A phenylalanine at the end of a helix, with a methionine before it and a glycine turn after it, gives this site its most distinctive feature. It belongs to a bacterial AraC-type helix-turn-helix protein, the target of the nanobody (VHH) described here. Nothing was measured at the bench, so every structure and binding effect is a computational prediction.

Target sequence: MSASSFHKHFRAVTSLSPLQFQKQLRLIEARRLMLAAGNTASSAAFAVGYESVPQFTREYRRMFGLPPARDMEAAKEKVRAAA

Starting nanobody: QVQLVESGGGLVQPGGSLRLSCAASGSIFLVWRKGWYRQAPGKQRELVAHIYSTGYIKYADSVKGRFTISRDNAKNTVYLQMNSLKPEDTAVYYCNEQSLVGDGSGSDDGTGYNSWGQGTQVTVSS

This is the structural model for those sequences.
């Protein structure tokens, strides 16, 4: 499979380029690190390859609806409410 | 390509209720945000509600407590339950789905999947 054919197939399935998809996976992993491993927003951002915490924060909020700290607070409230 | 089809609009008296549906044709991998917008004649399109893949929901202040967004992922359908309707809720309501990445500061243009429905008219009049 050629690189061009792979990119066409990938976009047909995901509606995203491989680069755009990789960026989403980085944000998903950063969220997991904060939820499961206790990382700070900055340490999670750097662990997944961001060089700028402000950029990480903007992209995180765009994808998940809340900035990292607020999302972690909301996640804790959901666990407490369900108990 | 994915098509979004809204339904459930109509004419209703003040205080009434309507339930809008937005069915997506086809399968969308990694749709992160779905929502409803509305546009009254002569006004800018405004956010009504977003629902994120995490389950986080955001409402416009003008509809909080009266409108409820929900989804059925098995049917690729998003709903907007509209209660206690007021004349100022009169507008064309649009469904939107996005998998937006990036902010335009890097090598990515900040766009990804972004799809809009054709709209459904909601009219609240006595």
């Amino acid at each position: 499979m050629s690189a061009s054919s792979f990119h066409k197939h990938f976009r047909a399935v995901t509606s995203l380029s491989p680069l755009q998809f990789q960026k989403q996976l980085r944000l998903i992993e950063a969220r997991r690190l904060m939820l499961a491993a206790g990382n700070t927003a900055s340490s999670a951002a750097f662990a997944v390859g961001y060089e700028s915490v402000p950029q990480f924060t903007r992209e995180y909020r765009r994808m998940f609806g809340l900035p990292p700290a607020r999302d972690m607070e909301a996640a804790k409230e959901k666990v407490r409410a369900a108990a | 390509q994915v098509q979004l089809v809204e339904s459930g609009g109509g004419l209703v008296q003040p205080g009434g209720s309507l339930r809008l549906s937005c069915a997506a044709s086809g399968s969308i991998f990694l749709v992160w945000r779905k929502g409803w917008y509305r546009q009254a004649p002569g006004k800018q399109r405004e956010l009504v509600a977003h629902i994120y893949s995490t389950g986080y929901i955001k409402y416009a202040d003008s509809v909080k407590g009266r409108f409820t967004i929900s989804r059925d992922n098995a049917k690729n359908t998003v709903y907007l339950q509209m209660n206690s309707l007021k004349p100022e809720d009169t507008a064309v309501y649009y469904c939107n789905e996005q998998s937006l990445v990036g902010d335009g500061s890097g090598s990515d243009d900040g766009t990804g999947y972004n799809s809009w429905g054709q709209g459904t008219q909601v009219t609240v009049s006595s």

Numbering runs sequentially along each chain and follows no antibody scheme. In the starting model, the binder's CDR1 laid F29 and L30 against target F21, while W32 hydrogen-bonded to target Q24 and leaned on I28 and M63. CDR2 covered that phenylalanine, target F64, and the turn beyond it. CDR3 reached target S15, Q20, K23 and Q24. Each variant was built on the baseline, the best design up to that point, and compared with it.

## Variant 1: F29->L

With F29->L in CDR1, the binder was predicted to grip the target about as tightly as the baseline did. The phenylalanine had rested on target T14 and F21, whereas leucine only grazed V13 and T14. Elsewhere, the backbone of binder T54 gained a hydrogen bond to target K78, which may have offset the lost packing. F29 was retained.

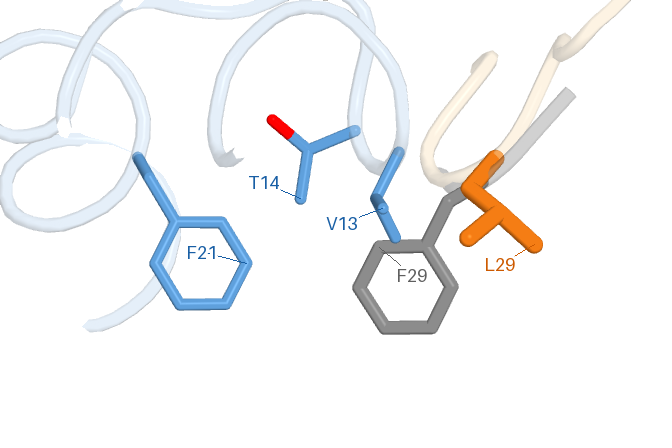
F29->L beside target V13, T14 and F21, with the old side chain in gray, the new one in orange and target residues in blue. Each close-up shows one of several predicted models, with close polar atoms joined by dashes; the text goes by what most predictions agree on, which may be fewer bonds.

## Variant 2: F29->Y

After F29->Y, the binder likely bound more loosely. The model could not place it reliably, so the new contacts were unknown. Tyrosine adds only a hydroxyl to the ring that lay against target T14 and F21. Since leucine was tolerated, the extra length or polarity was the probable difficulty.

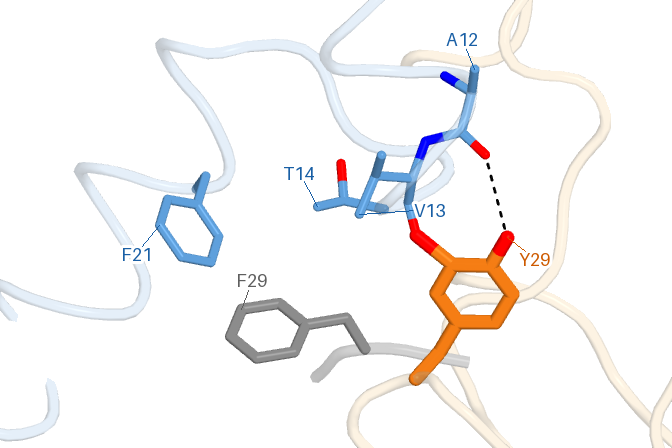
F29->Y near target V13, T14 and F21.

## Variant 3: Y52->D

In the Y52->D variant, predicted recognition of the target was poorer. This CDR2 tyrosine had covered target F64 and G65, and with aspartate no dependable arrangement emerged. A short carboxylate is costly to strip of water and would presumably be a poor replacement for a ring against this largely nonpolar surface.

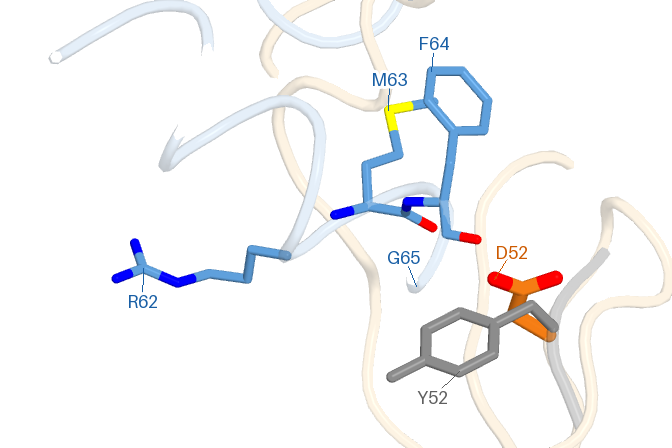
Y52->D, laid onto the earlier design's pose, with target M63, F64 and G65.

## Variant 4: T54->Y

For T54->Y, also in CDR2, computed recognition fell below that of the baseline. Threonine had sat against target R31 and F64, while the tyrosine variant had no well-defined position on the target. The space there may simply have been too small for an aromatic ring.

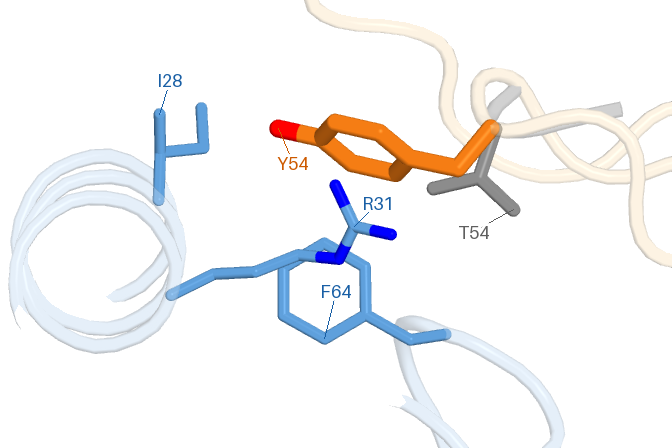
T54->Y with target I28, R31 and F64.

## Variant 5: T54->I

T54->I left the nanobody an equally good binder in the prediction. Isoleucine, branched like threonine but wholly nonpolar, kept the contact with target F64 and gave up the one with R31. In CDR3, binder D108 gained a salt bridge to target K23. The site evidently accepted a modest hydrocarbon without any net benefit, and T54 stayed.

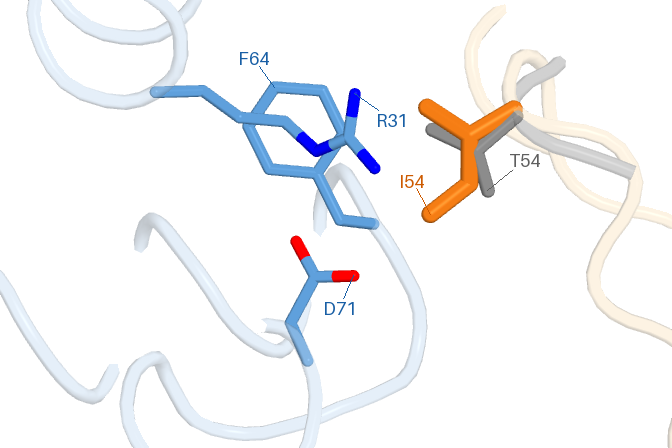
T54->I with target R31, F64 and D71.

## Variant 6: T111->N

Once T111->N was made in CDR3, the binder was expected to hold the target more tightly than the baseline did. Threonine had only brushed target Q20, and asparagine made no persistent contact at all. The gains lay in the binder's backbone, where neighbouring G112 hydrogen-bonded to target R11 and T54 to target K78. Asparagine adopts turn conformations more readily than threonine, so it may have acted through the shape of the loop. This design became the baseline.

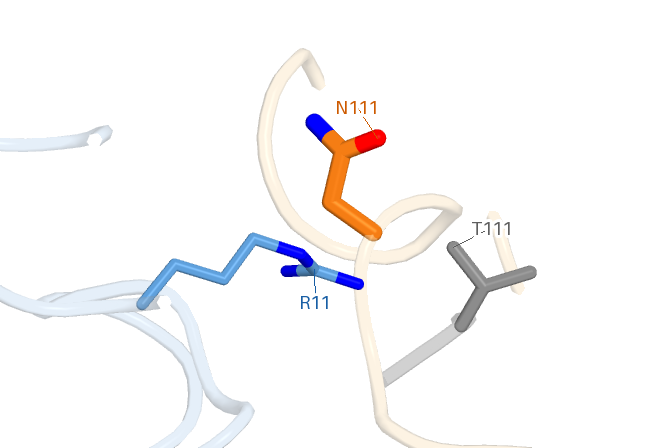
T111->N near target R11, with the old binder laid onto the new pose.

## Variant 7: G110->D

After G110->D, binding was likely weaker. This CDR3 glycine had no stable contact with the target, and the aspartate variant could not be positioned with confidence, so contacts did not explain the loss. The loop may have needed glycine's flexibility, or been strained by another negative charge next to its own D108 and D109.

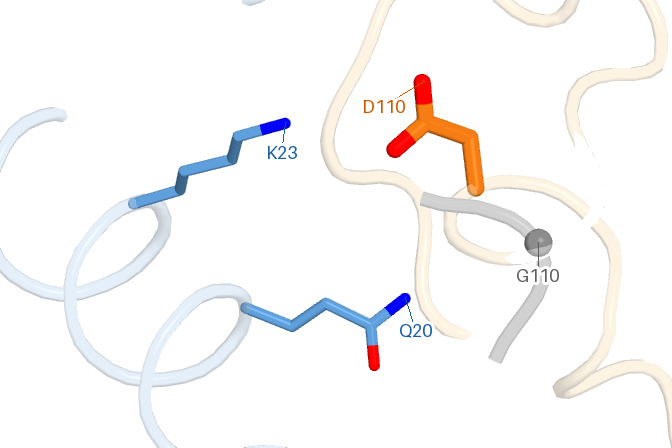
G110->D near target Q20 and K23.

## Variant 8: Y113->W

In the Y113->W variant, modelled recognition was poorer. The CDR3 tyrosine had lain against S15, in a loop of the target, and with tryptophan the binding geometry became uncertain. The fused rings were perhaps too broad for that spot.

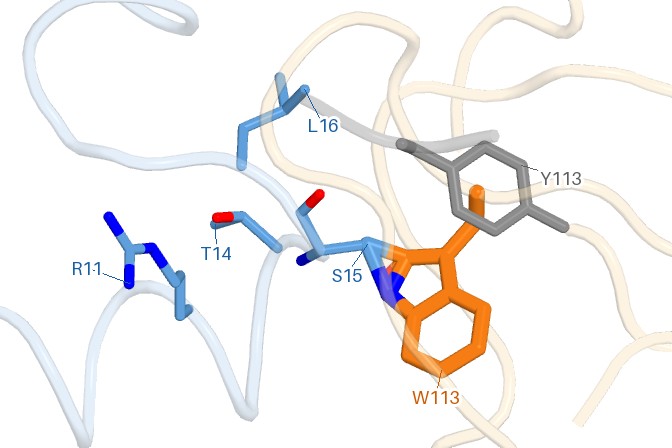
Y113->W with target T14, S15 and L16.

## Variant 9: Y56->H

With Y56->H in CDR2, predicted recognition was below the baseline's. Histidine kept tyrosine's contacts with target G65 and L66 and even added a hydrogen bond to the G65 backbone. However, binder T54 lost touch with target R31, and binder G112 lost its bond to target R11. The new local bond apparently did not make up for a smaller ring and the losses elsewhere.

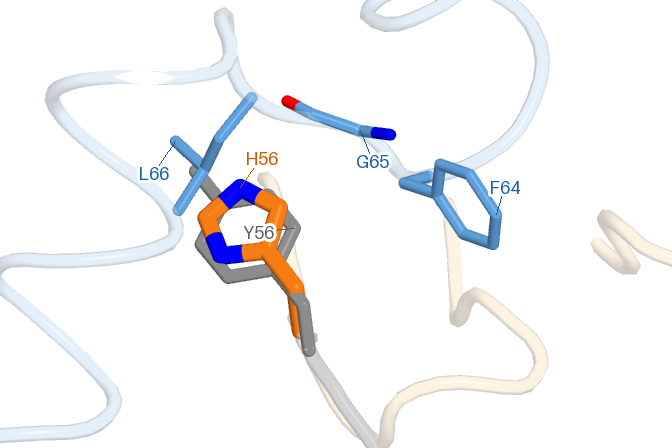
Y56->H with target F64, G65 and L66.

## Variant 10: Q98->W

Q98->W left the nanobody a weaker binder by prediction. The glutamine, near the base of CDR3, had made no lasting contact with the target, and the tryptophan variant gave no trustworthy complex. Contacts offered no explanation, though so much added bulk could have displaced the loop.

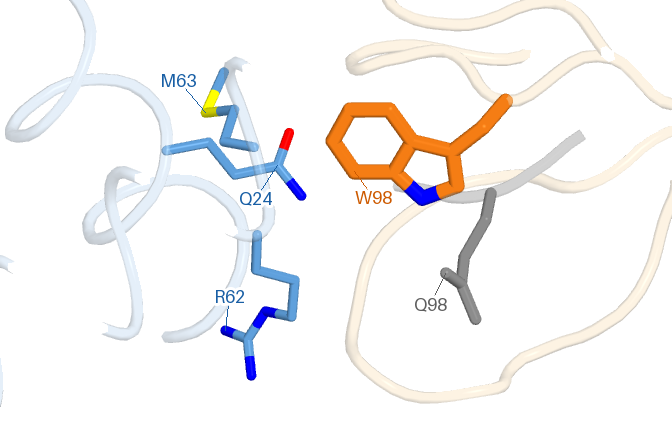
Q98->W near target Q24, R62 and M63.

## Variant 11: Y56->F

Once Y56->F was made, the binder was computed to grip more loosely than the baseline. Phenylalanine lay over target G65 and L66 as tyrosine had, but the distant bond from binder G112 to target R11 again disappeared. Together with the histidine result, this suggested that both the full-sized ring and its hydroxyl mattered, although no specific partner for the hydroxyl was evident.

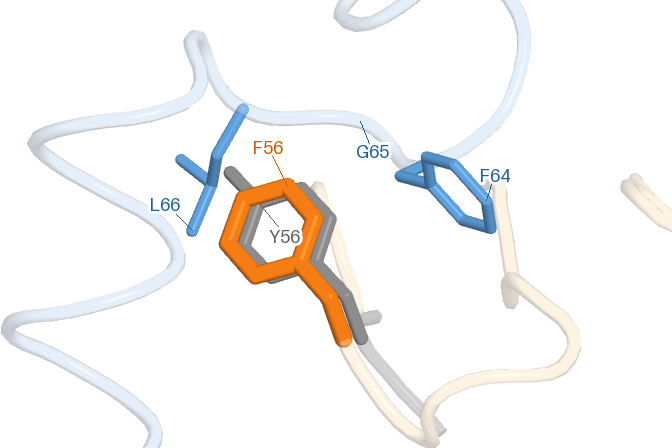
Y56->F with target F64, G65 and L66.

## Variant 12: Y52->T

After Y52->T, the binder likely bound much more loosely. In this baseline the tyrosine spanned target M63, F64 and G65, and with threonine the model found no convincing placement. Threonine is uncharged, so charge alone was unlikely to explain the earlier aspartate result. What both substitutions removed was the broad aromatic face.

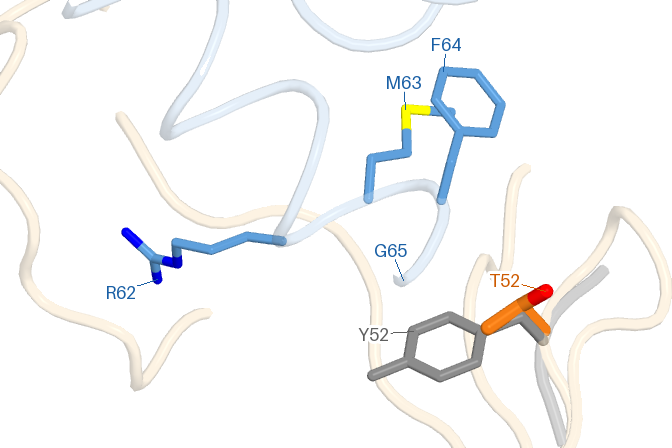
Y52->T with target M63, F64 and G65.

## Variant 13: V101->E

In the V101->E variant, predicted recognition was poorer. This CDR3 valine had nestled against target Q20 and K23, whereas the glutamate variant had no reliable binding mode. A nearby lysine might seem to invite an acid, but valine was probably using the hydrocarbon stems of those side chains. Target E59 may also have repelled the new charge.

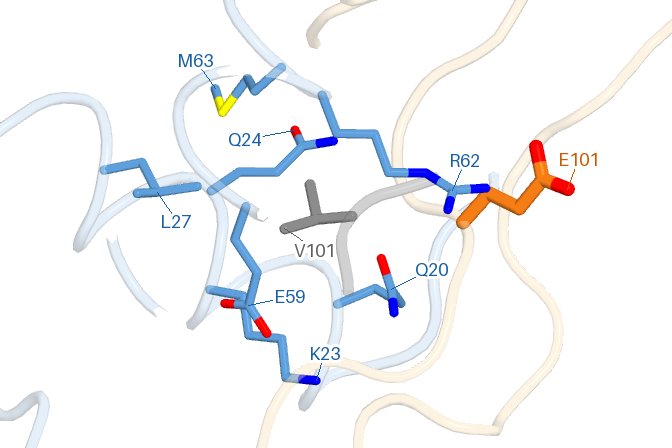
V101->E, laid onto the earlier design's pose, with target Q20, K23, Q24 and E59.

## Variant 14: Y56->R

For Y56->R, computed recognition was far below that of the baseline. Histidine and phenylalanine had at least preserved the contact with target G65 and L66, but arginine left the whole complex ill-defined. A flexible, charged chain presumably could not cover the turn as a flat ring did.

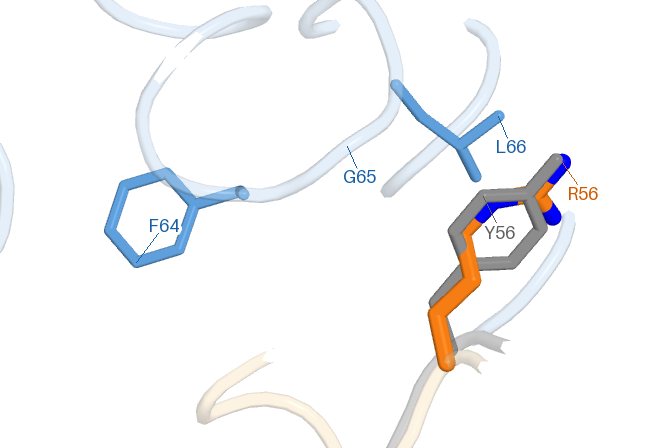
Y56->R with target F64, G65 and L66.

## Variant 15: T54->S

T54->S left the nanobody a stronger predicted binder. Serine gave up threonine's contact with target R31 and the backbone bond to K78, but stayed against F64 and hydrogen-bonded to its backbone. Binder S53 gained a bond to the backbone of target M63, and binder L30 settled against that methionine. Removing a methyl group may have let CDR2 approach the helix end, where backbone carbonyls are free to accept hydrogen bonds. The bond from binder G112 to target R11 was lost here too, so it was evidently dispensable. S54 joined N111 in the baseline.

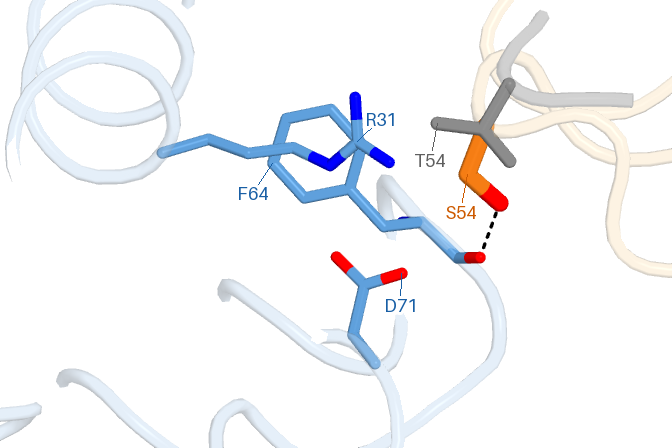
T54->S with target R31, F64 and D71.

## Variant 16: L100->M

Once L100->M was made in CDR3, the binder was predicted to grip far more tightly than the baseline did. Leucine had scarcely reached target R62, while the longer, unbranched methionine lay against it, probably along the arginine's hydrocarbon stem.

The binder also shifted on the target. Its V31 moved in against target Q24, I28 and M63, while its L30 left M63 and its W32 stopped packing against Q24 and R62. The large gain therefore plausibly reflected a reseating of CDR1 as well as the methionine's own contact. M100 was carried forward.

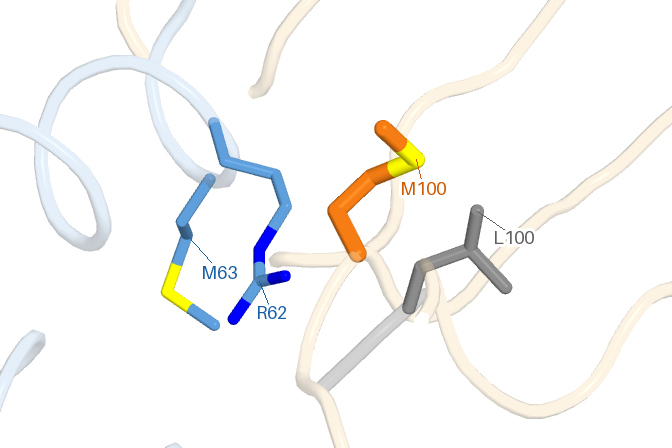
L100->M with target R62 and M63.

## Variant 17: Y113->H

After Y113->H, the binder likely bound as before. Histidine rested on target S15 as tyrosine had, so a smaller ring seemed to fit where tryptophan had not. Binder V101 exchanged its backbone bond to target Q20 for one to R62 and left Q24. Binder D103 gained a hydrogen bond to target Q55 and a salt bridge to R58, while binder S27 lost its bond to the target V13 backbone. These trades apparently cancelled, and Y113 was kept.

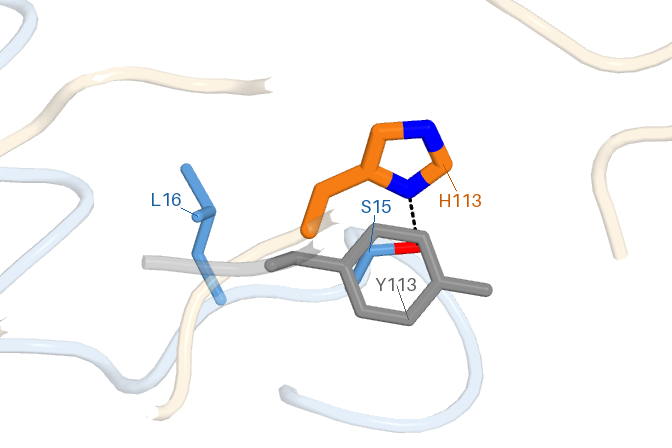
Y113->H with target S15 and L16.

## Variant 18: G110->D

When G110->D was made on the newer baseline, predicted recognition was much poorer. The glycine backbone had by now formed a hydrogen bond to target R62. Aspartate lost it, formed no salt bridge in exchange and only skimmed Q20. The binder shifted, pulling V31 off target Q24, I28 and M63, and new contacts from binder F29 to Q24 and from W32 to Q24 and M63 did not appear to compensate. As before, the loop seemed to need glycine's freedom or its lack of charge.

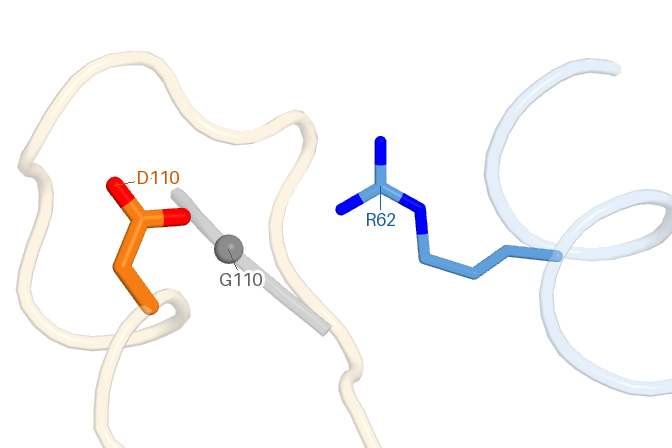
G110->D near target R62.

## Variant 19: G55->I

G55->I left the nanobody a far weaker binder in the prediction. This CDR2 glycine had made only a glancing contact with target K78, and the isoleucine variant could not be placed with any certainty. So slight a contact hardly explained the loss. More probably, a branched residue distorted the turn that presents binder S54 and Y56.

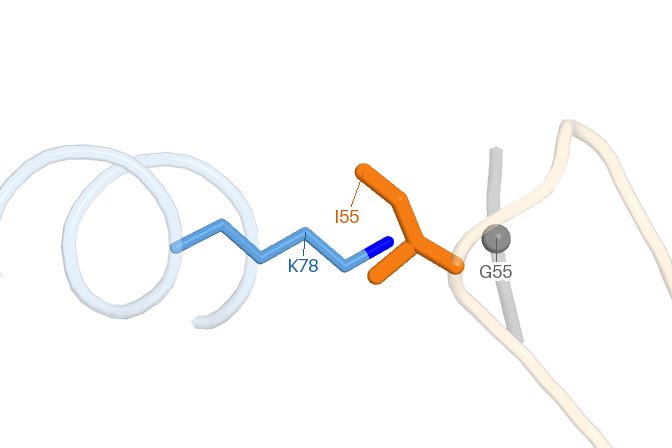
G55->I, laid onto the earlier design's pose, near target K78.

## The resulting design

The best design overall was variant 16, carrying T54->S/L100->M/T111->N. It was predicted to bind far better than the starting nanobody, and its interface was modelled with confidence.

Final sequence: QVQLVESGGGLVQPGGSLRLSCAASGSIFLVWRKGWYRQAPGKQRELVAHIYSSGYIKYADSVKGRFTISRDNAKNTVYLQMNSLKPEDTAVYYCNEQSMVGDGSGSDDGNGYNSWGQGTQVTVSS

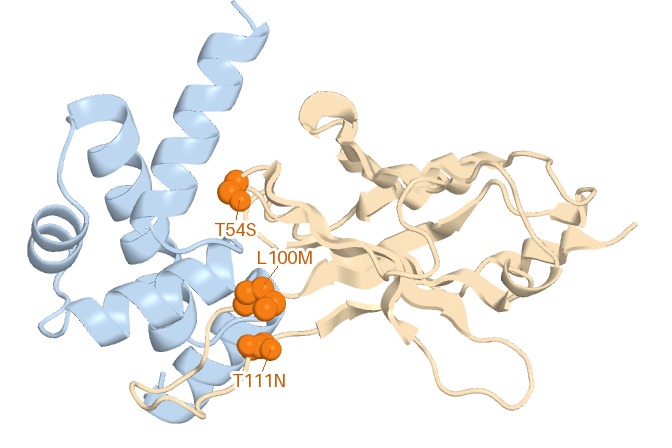
The whole final complex, with the target in pale blue, the binder in pale orange and the side chains that differ from the start as orange spheres.

## What this target wants from a binder

The predictions favored aromatic cover for target M63 through L66, supplied by tyrosines at binder positions 52 and 56. Between them, they preferred a small serine at 54, able to bond to the target F64 backbone, and glycine at 55.

In CDR1, position 29 suited a nonpolar side chain, either phenylalanine or leucine, near target T14 and F21. Binder V31 lay against target Q24, I28, M63 and F64, and W32 met L16 and Q24, though neither position was varied.

In CDR3, the models favored methionine at 100 against target R62 and valine at 101 against Q20, K23 and Q24. Binder G110 and N111 also came to meet R62, and D109 formed salt bridges with K23 and R62. A single ring, tyrosine or histidine, served at 113 against target S15.

The predictions argued against short side chains at 52, replacing the tyrosine at 56, tyrosine at 29 or 54, isoleucine at 55 and tryptophan at 98 or 113. They also disfavored every newly introduced charge, including acids at 101 and 110, despite the basic target residues nearby.